Client: The target is SdhE, an FAD assembly factor from Spongiibacteraceae. Its site spans several helices and an arginine-bearing loop, and the binder is an antibody Fv.

Target sequence: MYTENEIKRIYWGCRRGMLELDLVMVPFFEQRFRQLAERDQQRFVRLLECEDTQLFQWFLGKEQPEDADLAAIVEAINAFSKGTAP

Starting design: VH: QVQLVQSGAEVKKPGSSVKVSCKASGGTFSSYVTSWVRQAPGQGLEWMGGILVIKGIANYAQKFQGRVTITADESTSTAYMELSSLRSEDTAVYYCARHEKSESGSSGRRYYYMAIWGQGTTVTVSS VL: QSALTQPASVSASPGQSITISCTGTSSDDGLIKYVSWYQQHPGKAPKLLIFDTSNRPSGVSHRFSGSKSGNTASLTISGLQAEDEADYYCASIALYSPLVFGTGTKVTVL

The predicted pose of the binder on its target:
């Protein structure tokens, strides 16, 4: 379980300096992260360590993560984005 | 060279809505975020929101949540910003803007900087 | 959010240097990252001067430089010229907003 200070640090990790990623990752973090099972929260935190160009290719669906844990959280994020599209 | 061209000035009554267009030409549209920024007379710049067209995701500044809708038409390379329930304080110049893909970096990073701006659209809200 | 704090105005004579500050709040949720700077002449759209804190786009004079120390970014204009008289805005990503502009600084060339 993450403390409120840890949650804020993870939130800052979602602010990538690439607006295309922020628009995908930040809404998912704000609306889903606290409700995720601990394993999926750890997957999200691990995803934040990935390189921005790679993250964008995964979110576009042009590539898939080879790592099963990263693949699971990318799928959850993409499913969320589909359900909240304007 | 990408250019952003906006629709013309609007005069609106309080309580109505306005929809401003921003057409991109000379480059890729769908994989960029198009942002909307406004500036009231004598005031500073204020980010309203943006849209990532290829994902169909719009995000809004908290101040405008519930009143602004940002959409896009990929076939015409045009973004739209609609602001509803207009008030006199919504009188402003509305800009669309976006960053430009860097050609120098091997990482291909895109930053929160607005390299390309539309000419602005003046919206006046008066009775 | 609150806009990033800039001085309302700065003035100097031609040939002098000026520095414009841009400060977020002192709390963790007011920290600034990846700062950009914009110049705006009356009636015109803003023009990008500096991105990613210190980088100049092609075509921007080397008289403009940017830096950041702690939660304060700075734009320095050296060799001040009459055409530098304009409004200047910083912008940054912030915790609760993907883009926050500064309050703006009017530069007057005496």
């Amino acid at each position: 379980m993450y403390t409120e200070n840890e949650i804020k640090r993870i939130y800052w990790g979602c602010r990538r300096g690439m607006l295309e990623l922020d628009l995908v990752m930040v809404p998912f973090f704000e609306q889903r992260f606290r409700q995720l099972a601990e394993r999926d929260q750890q997957r999200f935190v691990r995803l934040l360590e990935c390189e921005d160009t790679q993250l964008f290719q995964w979110f576009l669906g042009k590539e898939q993560p080879e790592d099963a844990d990263l693949a699971a959280i990318v799928e959850a994020i993409n499913a969320f984005s589909k359900g909240t599209a304007p | 060279q990408v250019q952003l061209v906006q629709s013309g000035a609007e005069v609106k009554k309080p309580g109505s809505s306005v929809k401003v267009s921003c057409k991109a030409s000379g480059g890729t549209f769908s994989s960029y975020v198009t942002s909307w920024v406004r500036q009231a007379p004598g005031q500073g710049l204020e980010w309203m929101g943006g849209i990532l067209v290829i994902k169909g995701i719009a995000n809004y500044a908290q101040k405008f949540q519930g009143r602004v809708t940002i959409t896009a038409d990929e076939s015409t390379s045009t973004a739209y910003m609609e602001l509803s329930s207009l008030r006199s304080e919504d009188t402003a110049v509305y800009y669309c803007a976006r960053h430009e893909k860097s050609e120098s970096g091997s990482s291909g990073r895109r930053y929160y900087y607005m390299a390309i701006w539309g000419q602005g659209t003046t919206v006046t809200v008066s009775s | 959010q609150s806009a990033l704090t800039q001085p309302a105005s700065v003035s100097a004579s031609p040939g002098q240097s000026i520095t414009i500050s841009c400060t977020g709040t002192s709390s963790d949720d007011g920290l600034i990252k990846y700062v950009s700077w914009y110049q705006q002449h009356p009636g015109k759209a803003p023009k990008l001067l500096i991105f990613d804190t210190s980088n100049r786009p092609s075509g921007v004079s080397h008289r403009f430089s940017g830096s950041k120390s702690g939660n304060t970014a700075s734009l320095t204009i050296s060799g001040l010229q009459a055409e530098d008289e304009a409004d200047y805005y910083c912008a940054s990503i912030a915790l609760y907003s993907p883009l926050v502009f500064g309050t703006g600084t009017k530069v007057t060339v005496l």

Consultant: Every structure and binding effect here is computed, not measured. Numbering is sequential along each chain. Binder residues are marked heavy or light, and unmarked residues are the target's. Each variant is built on and compared with the reference, the best design so far.

Client: Rate heavy p.Ile57Val + heavy p.Tyr113Arg + light p.Pro98Leu: helps, hurts, or neutral?

Consultant: It helps greatly in the prediction and becomes the reference. Light Leu98 keeps proline's contacts with Arg15 and Leu19, reaches Asp22, Leu23 and Val26, and adds a backbone hydrogen bond to Arg15. Leucine's reach and free backbone amide plausibly suit this patch, though no mutation is isolated. Heavy Val57 trades Val24 for Ser81, and heavy Arg113 makes no lasting contact.

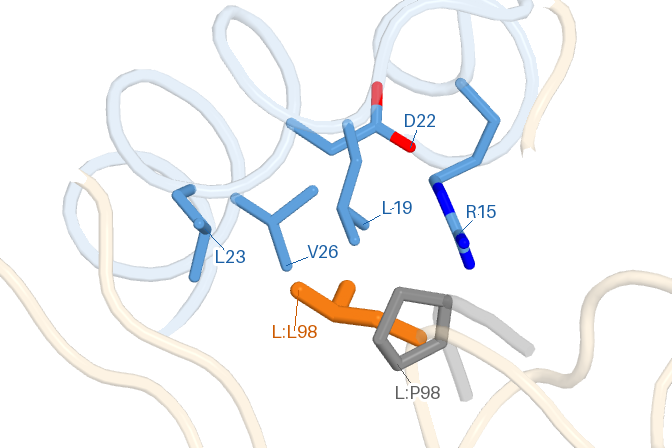
Light p.Pro98Leu beside Arg15, Leu19, Asp22, Leu23 and Val26, with the old side chain gray, the new one orange and target residues blue. Here and below, any dashes link polar atoms that lie close in one sampled model; the text counts only contacts that most of the models share.

Client: Categorise heavy p.Tyr111Arg + light p.Leu95Lys: affinity-enhancing, affinity-reducing, or affinity-neutral.

Consultant: Affinity-reducing, as modelled, so the reference stays. Heavy Arg111 bonds to the backbone of Arg16 instead of Gly17. Light Leu95 lies against Tyr11 and Trp12, whereas lysine only grazes Tyr11. The new contacts may not repay that loss in this background.

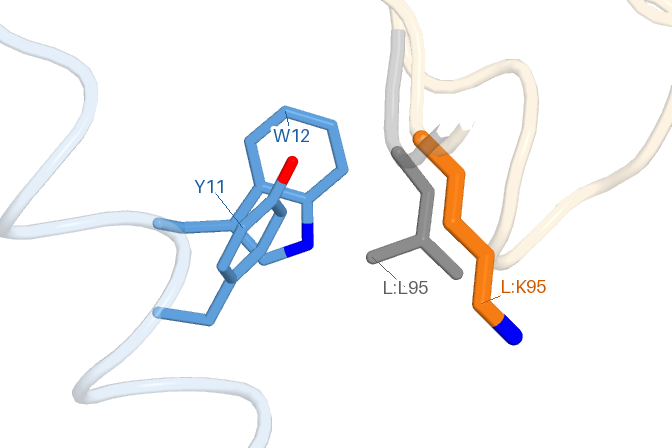
Light p.Leu95Lys beside Tyr11 and Trp12.

Client: Does heavy p.Lys55Asn + light p.Ser97Asp + light p.Leu99Met weaken or strengthen the grip?

Consultant: It weakens the predicted grip sharply and is dropped. Heavy Lys55 hydrogen-bonds to Asn78 and the Phe59 backbone while resting against Leu60. Asparagine, probably too short, loses all of this. Both light positions are marginal contacts, but elsewhere the salt bridge from light Asp28 to Lys8 disappears.

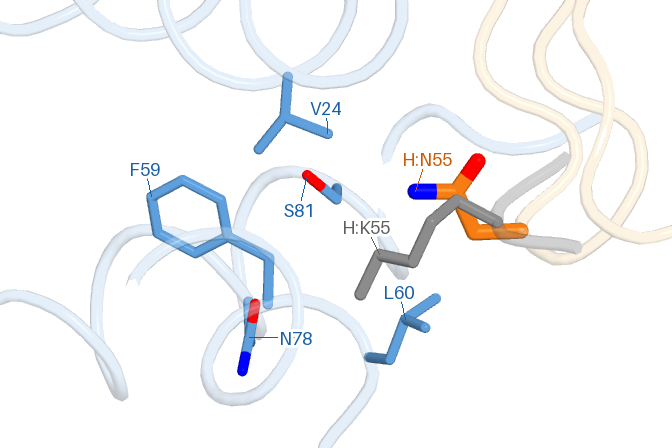
Heavy p.Lys55Asn near Phe59, Leu60 and Asn78.

Client: What happens to affinity with light p.Ser97Glu + light p.Leu99Val?

Consultant: Computed affinity falls, so neither is kept. Light Glu97 gains a backbone bond to Arg15 and light Val99 meets Leu19, but heavy Arg110 stops resting against Glu20 and heavy Tyr112 loses its bond to Gly17. Losses elsewhere seem to outweigh the local gains.

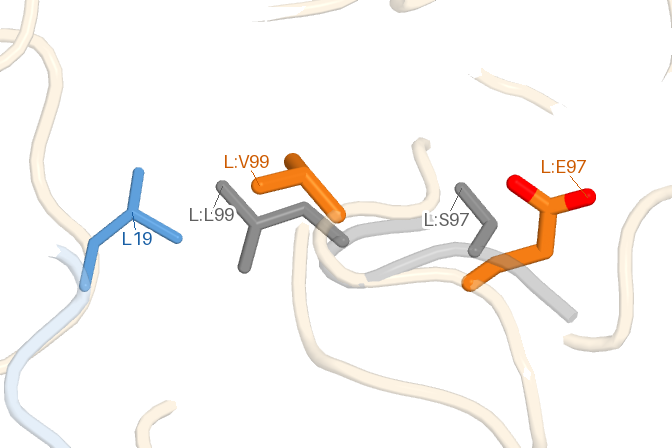
Light p.Ser97Glu + light p.Leu99Val beside Leu19.

Client: Is it true that heavy p.Tyr32Val + heavy p.Ala58Asn + light p.Leu99Asp would leave binding unaffected?

Consultant: No, predicted binding drops steeply, and the reference stands. All three original residues only brush the target, so their contacts explain little. Aspartate may be poorly tolerated near hydrophobic Leu19, and light Asp28 again loses its bridge to Lys8.

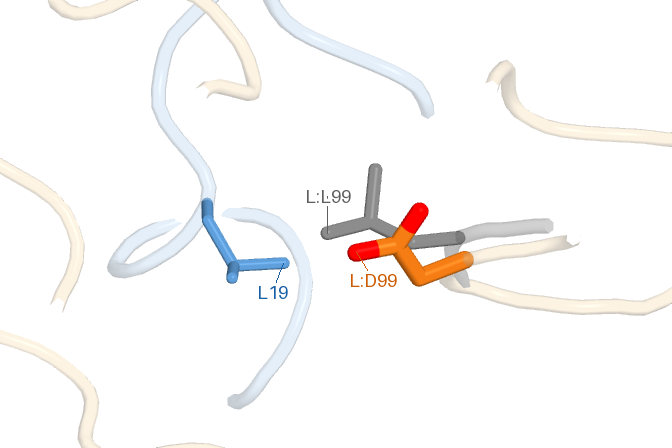
Light p.Leu99Asp near Leu19.

Client: How does light p.Leu95Val + light p.Leu98Ile rate?

Consultant: It hurts modelled binding and is set aside. Light Val95 keeps its backbone bond to Tyr11 but no longer nestles against it, while light Ile98 lets go of Leu19 and Val26. Both branch close to the backbone and may cover these surfaces less well than leucine. Heavy Arg110 also loses its salt bridge to Glu20.

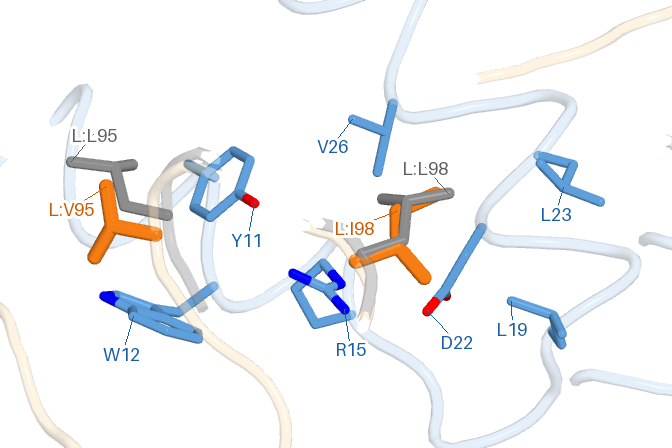
Light p.Leu95Val + light p.Leu98Ile among Tyr11, Trp12, Leu19, Leu23 and Val26.

Client: Which category fits heavy p.Val57Ile + heavy p.His99Asp + heavy p.Lys101Asp?

Consultant: Affinity-enhancing, by prediction, and this becomes the reference. Restored heavy Ile57, one carbon larger, regains Val24 while holding Leu23 and Ser81. Heavy Asn59 returns to Leu23, and heavy Val33 adds a backbone bond to Glu20. Neither aspartate engages the target consistently, so any contribution from them is presumably indirect.

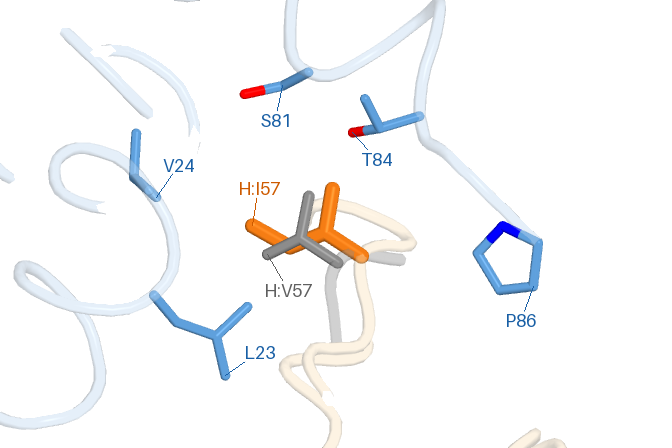
Heavy p.Val57Ile beside Leu23, Val24 and Ser81.

Client: Is the grip weaker or stronger with heavy p.Ser35Ala + heavy p.Lys55His + heavy p.Arg109Gly?

Consultant: Much weaker, as computed, so the variant is discarded. Heavy His55 keeps the Phe59 backbone bond but loses Leu60 and the hydrogen bond to Asn78. Heavy Gly109 gives up arginine's salt bridge to Asp52 and its bond to Arg16. These polar losses probably matter, whereas heavy Ser35 has little contact to lose.

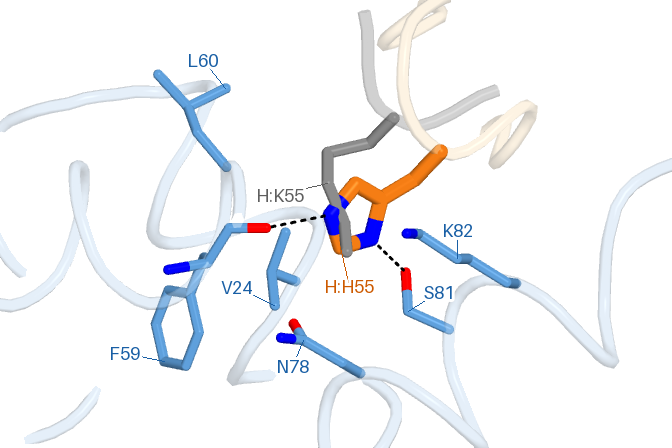
Heavy p.Lys55His near Val24, Phe59, Leu60 and Asn78.

Client: How does affinity respond to heavy p.Lys55Phe + heavy p.Arg110Gly + heavy p.Tyr112Leu?

Consultant: It is expected to fall, and the reference holds. Heavy Phe55 leans on Val24 and Ser81 without lysine's hydrogen bonds, heavy Gly110 cannot bridge to Glu20, and heavy Leu112 loses tyrosine's bond to Asp22. Nonpolar contact appears a poor substitute for these pairings.

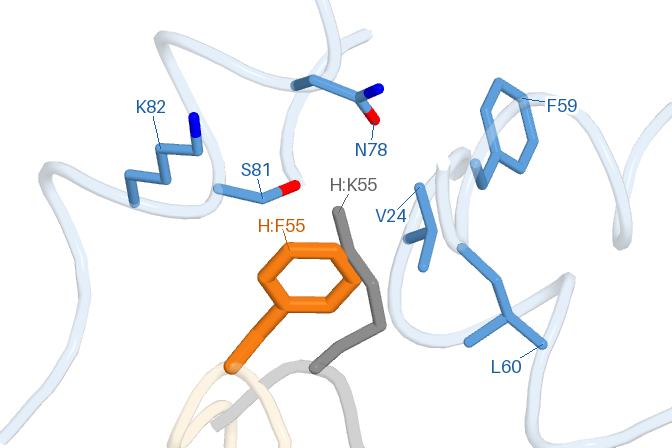
Heavy p.Lys55Phe near Val24, Phe59, Asn78 and Ser81.

Client: Would heavy p.Tyr32Asn + heavy p.Ile57Met + light p.Ser97Trp leave binding unchanged?

Consultant: No, the prediction is far poorer, and nothing is kept. In the reference, heavy Ile57 fits against Leu23, Val24 and Ser81, while the other two sit at the fringe. The variant cannot be placed reliably on the target, so crowding by tryptophan is only a guess.

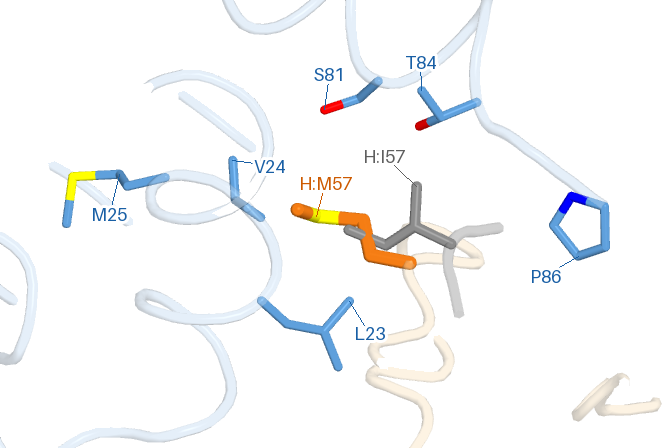
Heavy p.Ile57Met near Leu23, Val24 and Ser81, with the variant overlaid on the reference pose.

Client: Does heavy p.Val33His + heavy p.Arg110His + light p.Asp28Tyr help or hurt?

Consultant: It hurts predicted binding badly and is rejected. It replaces a compact hydrophobe against Leu19, Glu20 and Leu23, along with the salt-bridge partners of Glu20 and Lys8. Those are plausible costs, but the variant's binding geometry is too uncertain to read.

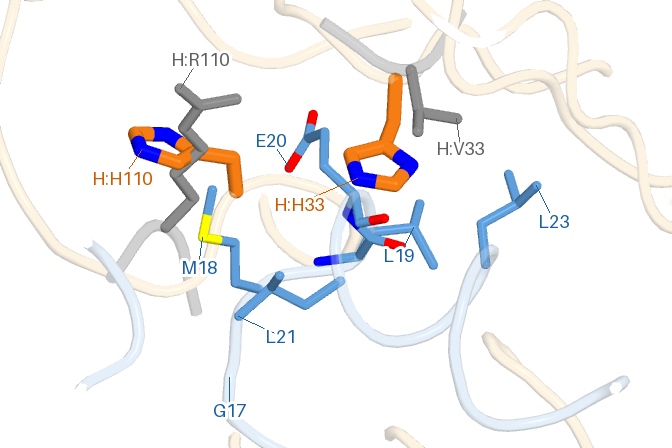
Heavy p.Val33His + heavy p.Arg110His near Gly17, Leu19, Glu20 and Leu23, overlaid on the reference pose.

Client: Categorise heavy p.Tyr111Arg + light p.Leu95Lys on the present reference.

Consultant: Affinity-enhancing in the model, making it the new reference. Heavy Arg111 again bonds to the Arg16 backbone and lies against Gly17, while light Lys95 leaves Tyr11. This time light Lys33 takes up Trp12 and heavy Tyr112 pairs backbones with Gly17, although heavy Arg109 loses Asp52. The same pair fares worse in the earlier background, so its value seems to depend on how neighbouring residues settle.

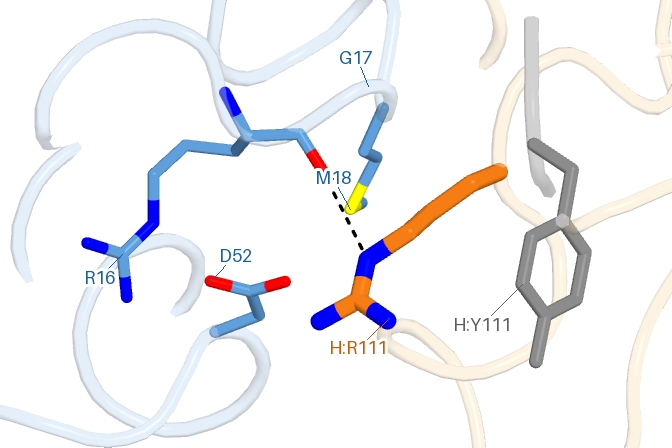
Heavy p.Tyr111Arg beside Arg16, Gly17, Met18 and Asp52.

Client: Does light p.Asp29Val + light p.Ser97Glu loosen or tighten the grip?

Consultant: It loosens the computed grip greatly and is not retained. Light Asp29 only skims Tyr11 and Arg15, and light Ser97 has no persistent partner. No trustworthy bound arrangement emerges, so contacts cannot explain the drop.

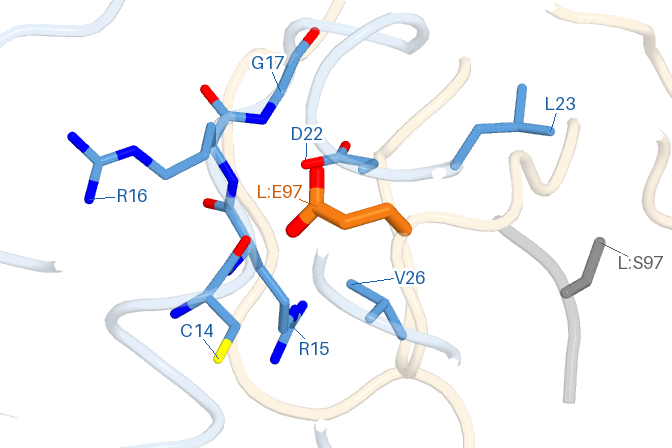
Light p.Ser97Glu near Arg15, Arg16 and Asp22, with the variant overlaid on the reference pose.

Client: What happens to affinity with heavy p.Ser31Asp + heavy p.Glu103Asp?

Consultant: Predicted affinity holds steady, and the reference stays. Heavy Asp31 exchanges serine's contact with Phe56 for Leu60 and a salt bridge to Lys62, apparently an even trade. Heavy position 103 stays disengaged with either acid.

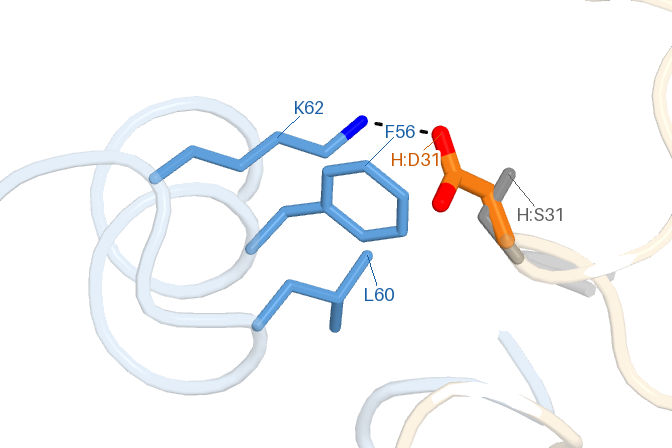
Heavy p.Ser31Asp beside Phe56, Leu60 and Lys62.

Client: Is binding unaffected by heavy p.Tyr112Ile + light p.Asp29Val + light p.Ser97Glu?

Consultant: No, modelled binding drops heavily, so these are left behind. Heavy Ile112 preserves the Gly17 contacts, light Val29 grazes Trp12, and light Glu97 adds a backbone bond to Arg15. Light Asp28 loses its bridge to Lys8, but the contacts hardly account for so large a fall.

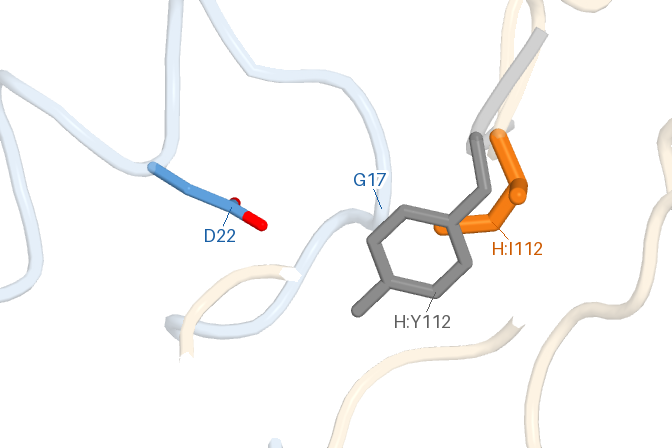
Heavy p.Tyr112Ile beside Gly17 and Asp22.

Client: Rate heavy p.Glu103Asp + light p.Ser97Glu.

Consultant: It hurts severely in the prediction and is dropped. Light Glu97 now touches Gly13 and forms a salt bridge with Arg16, but the whole binder sits differently. Heavy Asp103 remains disengaged and also appears in the neutral variant, so the glutamate is the likelier cause.

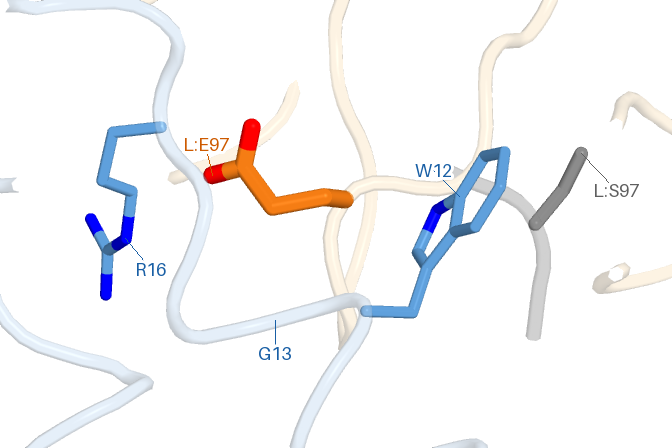
Light p.Ser97Glu near Trp12, Gly13 and Arg16, with the old binder overlaid on the new pose.

Client: How would you categorise heavy p.Asn59Phe + heavy p.Tyr112Arg + light p.Ile93Asn?

Consultant: Strongly affinity-reducing, as computed, so the reference remains. Heavy Phe59 adds Leu19 to its Leu23 contact, but heavy Arg112 abandons Gly17 for Leu19, and light Asn93 swaps Arg15 for a bond to the Gly17 backbone. Heavy Ile57 loses Val24 and Ser81, and heavy Arg111 its Arg16 bond, suggesting a wider disturbance.

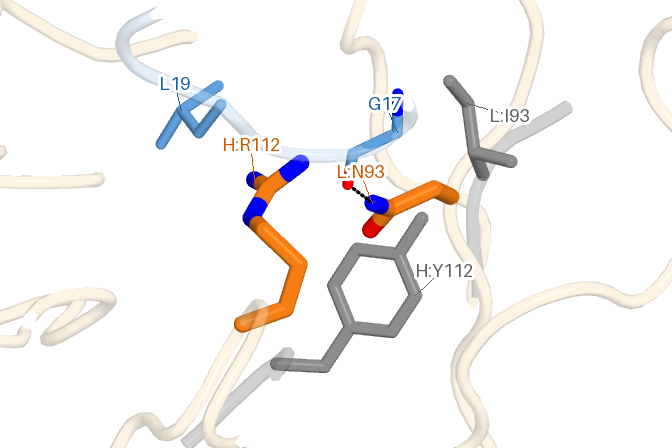
Heavy p.Tyr112Arg + light p.Ile93Asn near Gly17 and Leu19, with the old binder overlaid on the new pose.

Client: Does heavy p.Gly56Trp + heavy p.Ala58Val + light p.Leu98Tyr strengthen or weaken the grip?

Consultant: It weakens the expected grip greatly and is not adopted. Light Tyr98 keeps Leu23 and Val26 but exchanges Asp22 for Pro27, while the heavy mutations add no firm contact. The ring may be too bulky, or replacing glycine may strain its loop; the contacts do not say which.

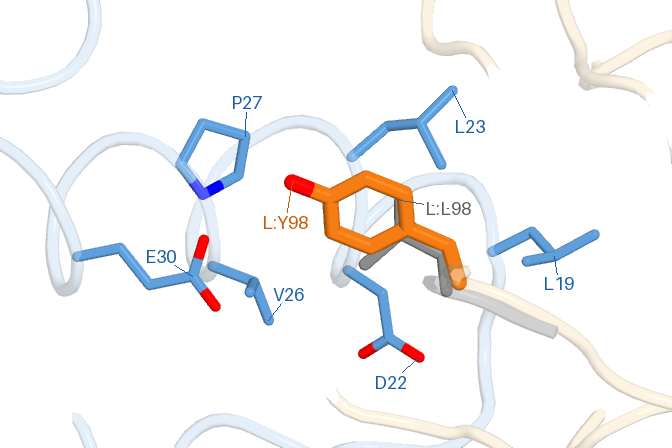
Light p.Leu98Tyr beside Asp22, Leu23, Val26 and Pro27.

Client: Which design is best overall?

Consultant: The one carrying heavy p.His99Asp + heavy p.Lys101Asp + heavy p.Tyr111Arg + heavy p.Tyr113Arg + light p.Leu95Lys + light p.Pro98Leu, with heavy Ile57 restored. It is predicted to bind far better than the start, and its interface is modelled with confidence.

Final design: VH: QVQLVQSGAEVKKPGSSVKVSCKASGGTFSSYVTSWVRQAPGQGLEWMGGILVIKGIANYAQKFQGRVTITADESTSTAYMELSSLRSEDTAVYYCARDEDSESGSSGRRRYRMAIWGQGTTVTVSS VL: QSALTQPASVSASPGQSITISCTGTSSDDGLIKYVSWYQQHPGKAPKLLIFDTSNRPSGVSHRFSGSKSGNTASLTISGLQAEDEADYYCASIAKYSLLVFGTGTKVTVL

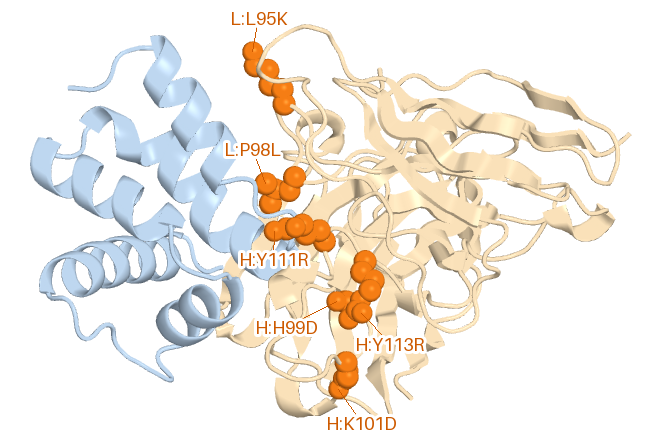
The whole final complex, with the target pale blue, the binder pale orange and side chains that differ from the start as orange spheres.

Client: What does this target want from a binder?

Consultant: Because the mutations come in groups, single-position preferences are inferences. The predictions favor aliphatic side chains along the helix from Leu19 to Val26, supplied by light Leu98, heavy Ile57 and heavy Val33. Around them they favor matched polar partners: heavy Lys55 for Asn78 and the Phe59 backbone, heavy Arg110 for Glu20, and light Asp28 for Lys8. They also favor hydrogen bonds to the backbone from Arg15 to Gly17, made in this background by light Lys33, heavy Arg111 and heavy Tyr112.

They disfavor variants that replace heavy Lys55, heavy Arg110, heavy Tyr112 or light Leu99, put isoleucine or tyrosine at light position 98, or give light position 97 an acidic or bulky side chain. A new contact is worth little in these predictions if the rest of the interface slips.